# Designing a nanobody against an HNH endonuclease

The target was an HNH endonuclease from Bacteroidota.

Target sequence: MRKGISAKLKQQIALRANFRCEYCLLPDKVSFYNFHIDHIRSLKHGGSSEVDNLAYCCPDCNHFKGTDIGSYTIDDELVRFFNPRIELWKDNFEIINGLILSKTDIAKVTEQIFKFNDVDRVIFRIELIKLGLY

Starting nanobody, numbered sequentially along the chain: QVQLVESGGGLVQPGGSLRLSCAASGSISRFNIMGWYRQAPGEQRESVASMVGRDVIYYADSVKGRFTISRDNAKNTVALQMNSLKPEDTAVYYCHAGGYRISRYSKYWGQGTQVTVSS

Predicted complex (target, then binder):
């Protein structure tokens, strides 16, 4: 039987993330749905359950990431997704008017697969910006 | 289908109070955002007060300290207590609800209720 992630560990990871999704920066306080603990390298691909492989993750990012760990650039190069344990968000992404713009290949494959900029996601972030919450 | 019905609007003198209420036909607990917008003639619709998620409350700067938003999940209502009303608060007030689910954001509006602040 696989051990789950304890409530204490989940709270520790949420605190480390400042209660925001570590991929799209959505604050958990604006969601009625519980955020997830994501295995950055998924268990399917041999990832561990140690804190260095865990991320705080909104329902959208968790859904679209699934067990994937990377994708291809437009130039057909295989690139891993953004890893919040070893990379700085600001070095890879920028927020402009609710859009999450990608600065690197790692950011671009992450943004596309996680669907950061699906129309309704952008509309929701724009509304949150107007309310001072994103 | 979710329906939102406002009540409590009317004519009031400057300095007066009104309490707006919005009744929802479905559970309001499924909405990430619920609150009040207003629109004066010739103006864009603007957010007045919103409840977001479980515990976050937003007020526009122009209404802070005068307006109070609250909800009753059991009765499926959200209310706006408006005190110290000014002529600038004259507008149609709309109940608004927004439900966000994986990559889908559904927004609902009431029909509006007129608030007029005039001597």

All structures and binding effects described here were computed, and none was measured.

## 1. Positions 31, 56, 58 and 103

Changing the binder's phenylalanine 31 to tryptophan, valine 56 to isoleucine, tyrosine 58 to arginine and serine 103 to alanine was predicted to tighten binding. In CDR2, Arg58 traded packing against target Leu131 for a hydrogen bond to its backbone and contact with Leu133. In CDR3, Ala103 gave up serine's hydrogen bond to target Asp118, kept its contacts with Asp60 and Phe64, and reached Arg121. Positions 31 and 56 kept their partners. No substitution could be credited alone, and all four were carried forward.

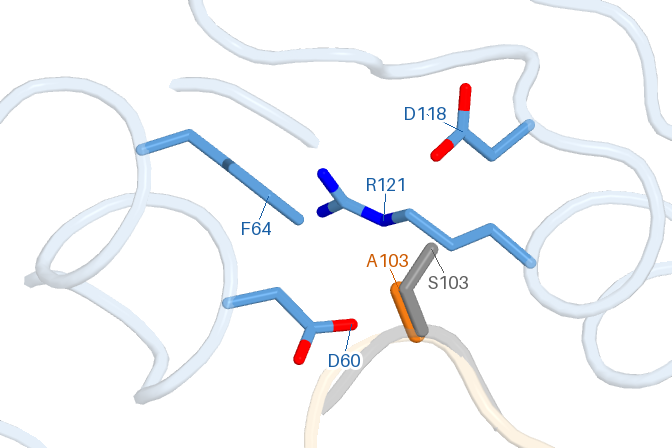
Serine 103 to alanine, with the old side chain gray, the new one orange, and target Asp60, Phe64, Asp118 and Arg121 blue. Each close-up shows one of several predicted models, with close polar atoms joined by dashes; only those that persist from model to model count as bonds in the text.

## 2. Positions 33, 100 and 104

Isoleucine 33 to leucine, tyrosine 100 to glutamate and arginine 104 to proline were evaluated together, and the prediction was strongly unfavorable. Tyr100 in CDR3 had hydrogen-bonded to target Asp60 and packed against Asp60, Arg121 and Phe124. Glutamate merely grazed Asp120, and its charge probably suited these acidic neighbors poorly. Leu33 in CDR1 also lost contact with target Glu127 and Leu131.

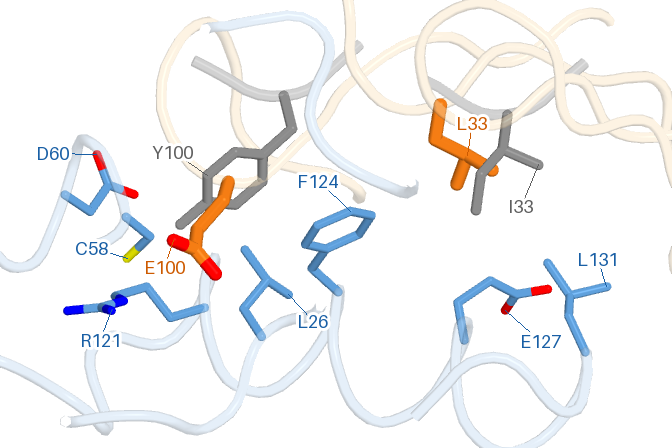
Tyrosine 100 to glutamate and isoleucine 33 to leucine, with target Asp60, Arg121, Phe124, Glu127 and Leu131.

## 3. Positions 29, 30, 32 and 100

With serine 29 to asparagine, arginine 30 to alanine, asparagine 32 to proline and tyrosine 100 to lysine, the complex was expected to form less readily than with the best design so far. In CDR1, Ala30 lost arginine's hold on target Phe32, and Pro32 lacked asparagine's hydrogen bond to the backbone of target Val30. Lys100 lay against target Asp120 but reproduced none of tyrosine's contacts.

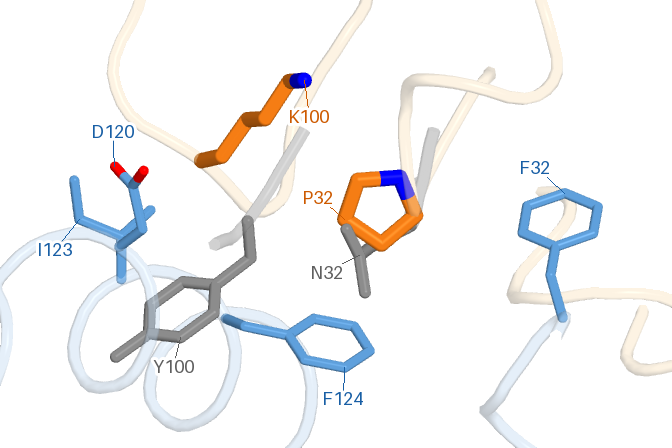
Tyrosine 100 to lysine and asparagine 32 to proline near target Phe32, Asp120 and Phe124, with the earlier binder overlaid on the new pose.

## 4. Positions 100, 102, 103 and 105

Tyrosine 100 to isoleucine, isoleucine 102 to tryptophan, alanine 103 to valine and tyrosine 105 to leucine together hurt predicted binding badly. Tyr105 in CDR3 had lain along a target helix, packing against Asp120, Ile123, Phe124 and Glu127 and hydrogen-bonding to Asp120 and Glu127. Leu105 and Val103 only brushed Asp120, while Ile100 made no lasting contact. Trp102 added a backbone hydrogen bond to target Asp60, evidently too little to compensate.

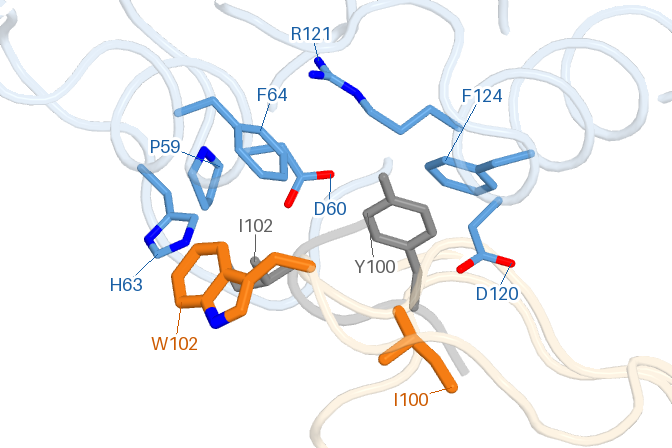
Isoleucine 102 to tryptophan and tyrosine 100 to isoleucine, with target Pro59, Asp60, His63 and Phe124.

## 5. Positions 32, 104 and 105

Introducing asparagine 32 to glycine, arginine 104 to leucine and tyrosine 105 to glutamate was predicted to make binding much weaker. The variant could not be placed reliably on the target, so its contacts were unknown. Losing the tyrosine ring and bringing a negative charge toward target Asp120 and Glu127 were plausible causes.

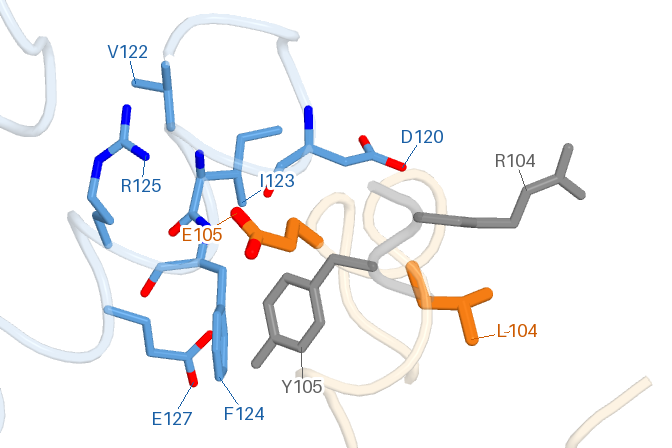
Tyrosine 105 to glutamate and arginine 104 to leucine, overlaid on the earlier design's pose beside target Asp120, Phe124 and Glu127.

## 6. Positions 30, 32, 50 and 56

For arginine 30 to glutamate, asparagine 32 to phenylalanine, serine 50 to tyrosine and isoleucine 56 to glutamate, the computed verdict was highly unfavorable. The binder's new Phe32 packed against target Val30, Phe124, Leu128 and Leu131, but the hydrogen bond to Val30 disappeared, and binder Ile33 lost Phe124 and Glu127. Glu56 in CDR2 hardly reached target Lys29 and Leu133, where isoleucine had packed. New contacts, including a hydrogen bond from Glu30 to target Tyr33, apparently did not repay these losses.

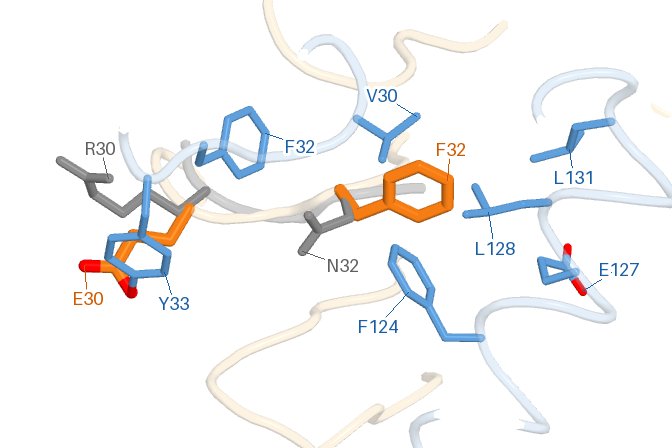
Asparagine 32 to phenylalanine and arginine 30 to glutamate, with target Val30, Tyr33, Phe124, Leu128 and Leu131.

## 7. Positions 29, 30 and 102

After serine 29 to alanine, arginine 30 to glycine and isoleucine 102 to serine, the complex was expected to form about as readily. Gly30 gave up arginine's hydrogen bond and packing with target Phe32, and Ser102 no longer rested on target Pro59 and His63. Either these contacts mattered little or the substitutions offset one another. None was kept.

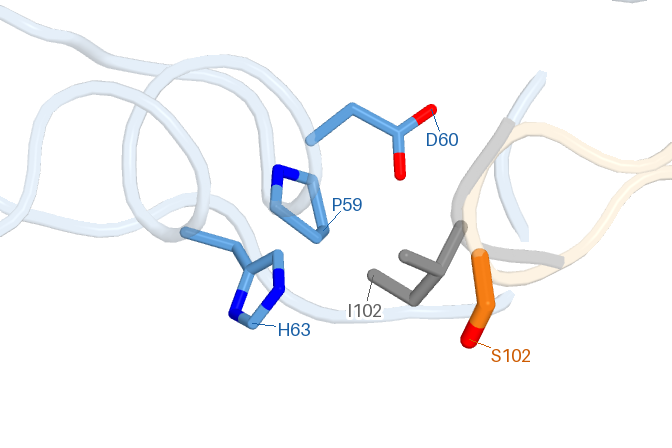
Isoleucine 102 to serine, with target Pro59, Asp60 and His63.

## 8. Positions 31, 32, 96 and 103

Consider tryptophan 31 to tyrosine, asparagine 32 to tyrosine, histidine 96 to asparagine and alanine 103 to arginine. Together they sharply reduced predicted binding and left no trustworthy bound arrangement. His96 in CDR3 had hydrogen-bonded to target Glu127, and Ala103 had sat against target Phe64 and Arg121. Arginine there might have brought crowding and charge repulsion, though the cause remained unresolved.

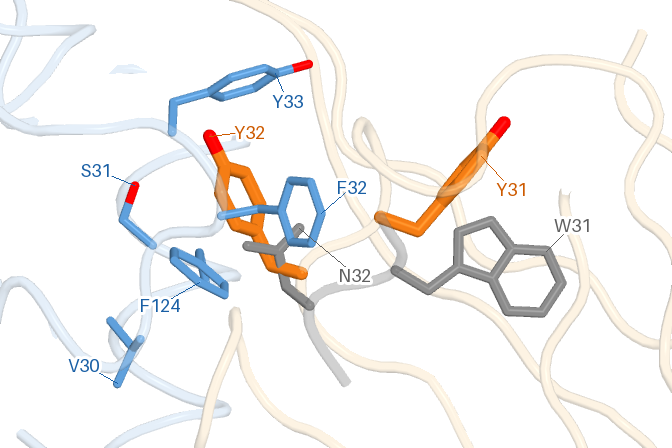
Asparagine 32 to tyrosine and tryptophan 31 to tyrosine, with target Val30, Phe32, Tyr33 and Phe124.

## 9. Position 100

Changing tyrosine 100 to valine alone was predicted to weaken binding greatly. Valine still packed against target Phe124 but lost Asp60 and Arg121. Together with the glutamate, lysine and isoleucine variants, this suggested that the site needed a long aromatic side chain with a hydroxyl for Asp60.

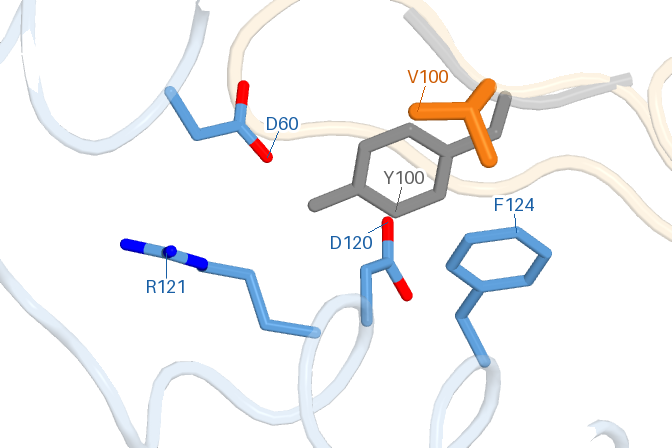
Tyrosine 100 to valine, with target Asp60, Asp120, Arg121 and Phe124.

## 10. Position 104

Arginine 104 to leucine was evaluated by itself, and the prediction was unfavorable. Both side chains only skimmed target Asp120, and binder Ile102 even gained packing against target Phe64, so the contacts did not explain the decline. Arginine may have offered a longer-range attraction to the aspartate.

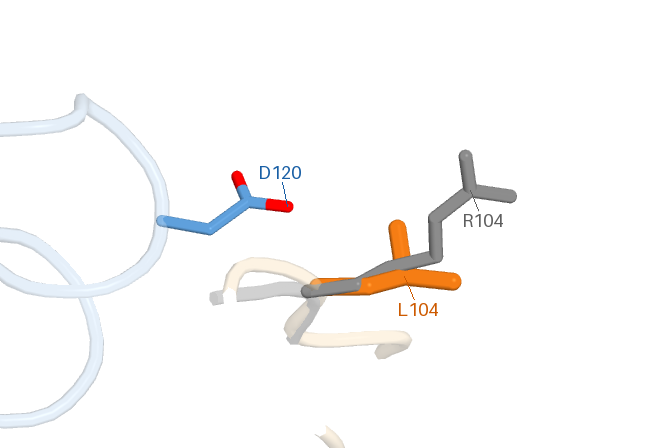
Arginine 104 to leucine, with target Asp120.

## 11. Position 102

With isoleucine 102 to asparagine, the complex was expected to form more readily, and this variant became the best design so far. Asparagine lost the packing against target Pro59 and His63 and only grazed Asp60, so no new contact accounted for the gain. Those packing contacts seemed dispensable, as the earlier serine variant had suggested.

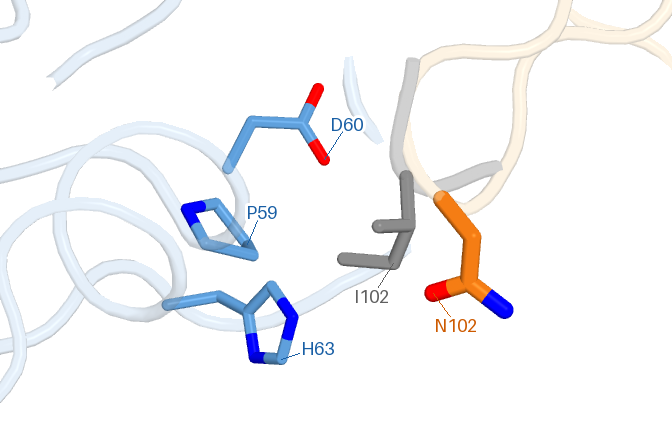
Isoleucine 102 to asparagine, with target Pro59, Asp60 and His63.

## 12. Position 58

Arginine 58 to histidine left predicted binding about the same. Histidine kept the hydrogen bond to the backbone of target Leu131, packed against Leu131 instead of Leu133, and removed a positive charge near target Lys29. Binder Tyr37 also gained a hydrogen bond to target Glu127. The preserved backbone bond may explain why either residue served, and arginine stayed.

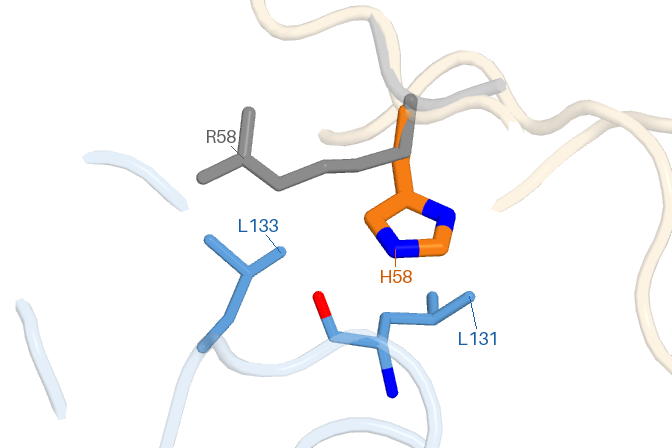
Arginine 58 to histidine, with target Leu131 and Leu133.

## 13. Positions 29, 32 and 105

Adding serine 29 to phenylalanine, asparagine 32 to phenylalanine and tyrosine 105 to aspartate was predicted to make binding far weaker. No dependable model of the complex emerged. Phenylalanine could not supply Asn32's side-chain hydrogen bond to target Val30, and aspartate was probably a poor replacement for the ring lying along target Ile123 and Phe124.

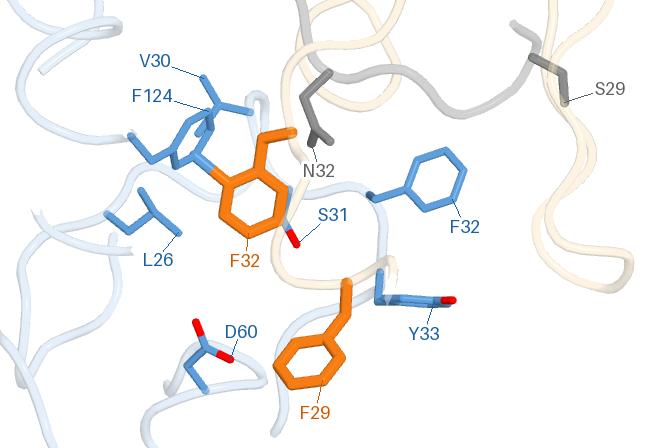
Asparagine 32 to phenylalanine and serine 29 to phenylalanine, with target Val30, Phe32, Tyr33 and Phe124.

## 14. Positions 32, 56 and 100

Asparagine 32 to lysine, isoleucine 56 to tryptophan and tyrosine 100 to asparagine were assessed together, with a strongly unfavorable prediction. Trp56 extended its packing to target Val30, but Lys32 lost the hydrogen bond to that residue, and binder Arg30 let go of target Phe32. Asn100 held no stable contact. Given the valine result, losing Tyr100 was probably a major cost.

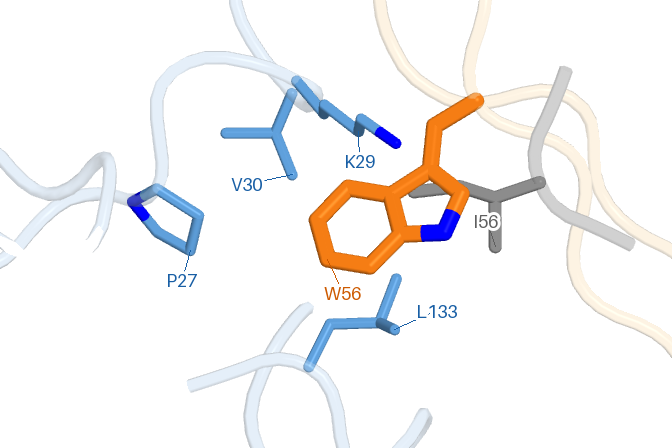
Isoleucine 56 to tryptophan, with target Pro27, Lys29, Val30 and Leu133.

## 15. Positions 30, 56 and 105

With arginine 30 to glutamine, isoleucine 56 to valine and tyrosine 105 to leucine, the complex was expected to form much less readily. Its geometry was too uncertain to read contacts from. Valine 56 had packed against target Lys29 and Leu133 in the starting design, and Arg30 had been replaced before without evident harm, leaving the loss of Tyr105 the likeliest cause.

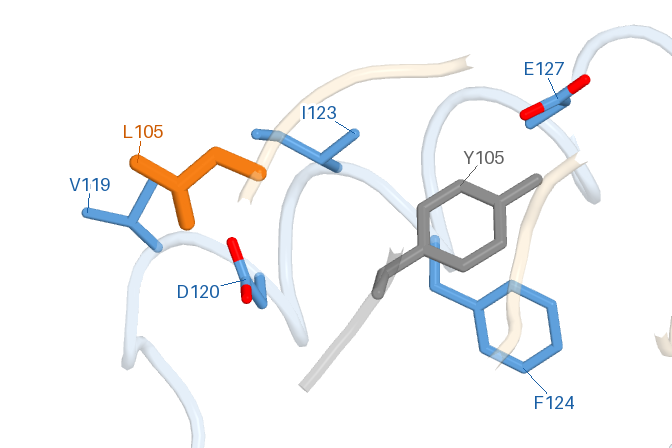
Tyrosine 105 to leucine, overlaid on the earlier design's pose beside target Asp120, Ile123, Phe124 and Glu127.

## 16. Position 105

Tyrosine 105 to lysine, on its own, severely hurt predicted binding. Although opposite in charge to target Asp120 and Glu127, lysine made no persistent contact. CDR1 contacts also shifted, with Asn32 hydrogen-bonding to the backbone of target Phe32 instead of Val30. Acidic, basic and aliphatic replacements had all fared poorly, suggesting that tyrosine's ring and hydroxyl helped set the whole pose.

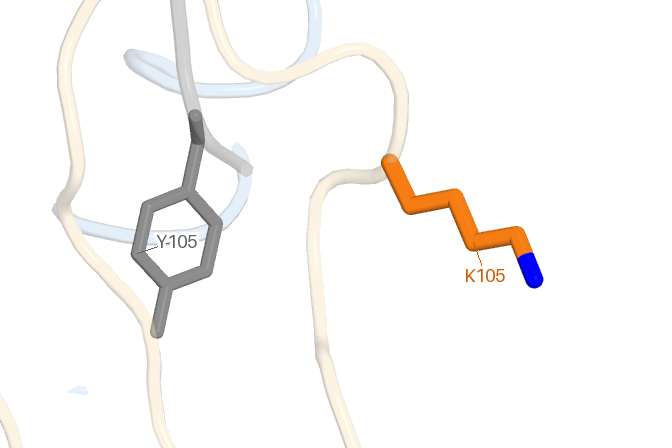
Tyrosine 105 to lysine, with the earlier binder overlaid on the new pose.

## 17. Positions 31, 34 and 107

Changing tryptophan 31 to isoleucine, methionine 34 to leucine and lysine 107 to glutamine was predicted to tighten binding, and all three were kept. Before and after, position 31 only brushed target Phe32, position 107 only brushed Ile123 and Glu127, and position 34 had no regular partner. Target Glu127 gained a hydrogen bond from framework Tyr37 while losing binder His96 and Ile33, and binder Arg30 gained packing against target Tyr33. These mixed changes did not clearly explain the improvement.

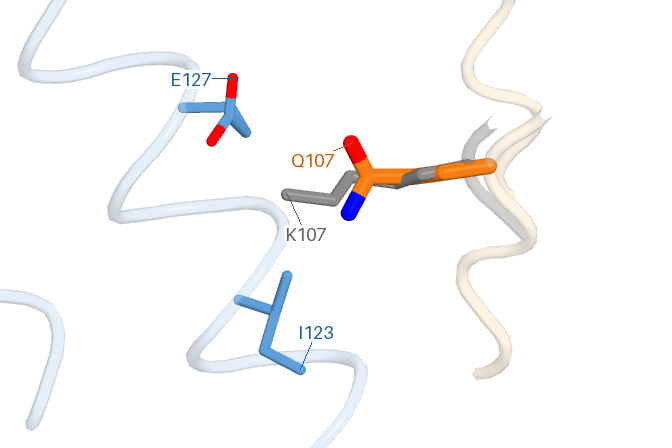
Lysine 107 to glutamine, with target Ile123 and Glu127.

## What the target wants from a binder

The last variant was the best overall, predicted to bind far better than the start, with a confidently modelled interface. It carried Ile31, Leu34, Ile56, Arg58, Asn102, Ala103 and Gln107.

Final sequence: QVQLVESGGGLVQPGGSLRLSCAASGSISRINILGWYRQAPGEQRESVASMVGRDIIRYADSVKGRFTISRDNAKNTVALQMNSLKPEDTAVYYCHAGGYRNARYSQYWGQGTQVTVSS

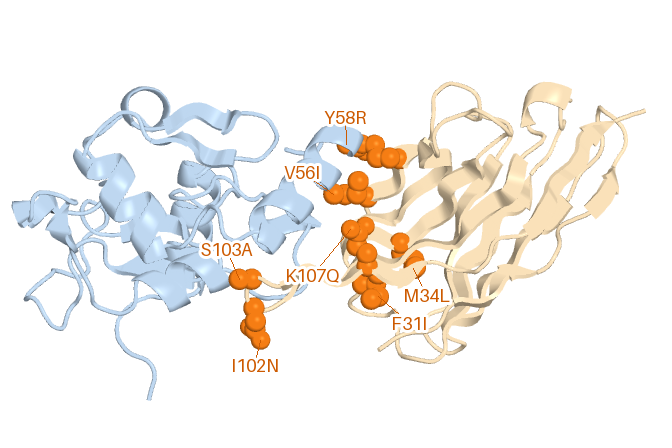
The final complex, with the target pale blue, the binder pale orange and side chains that differ from the start as orange spheres.

The predictions favored two CDR3 tyrosines above all: Tyr100 bridging target Asp60, Arg121 and Phe124, and Tyr105 lying along the helix from Asp120 to Glu127. Between them, they favored asparagine over isoleucine at 102 and arginine over leucine at 104. A small residue at 103 fitted beside target Phe64, though it was never tested alone.

In CDR2, the favored designs placed aliphatic Val52 and Ile56 against target Leu133, with a hydrogen-bond donor at 58 for the backbone of Leu131. In CDR1, they kept Asn32 bonded to target Val30 and Ile33 against Phe124 and Leu131, although these positions were only changed alongside others.

The predictions argued against replacing either tyrosine with an aliphatic or charged residue, or Tyr100 with asparagine. Extra packing from bulky residues elsewhere never rescued a variant that had lost one of these anchors.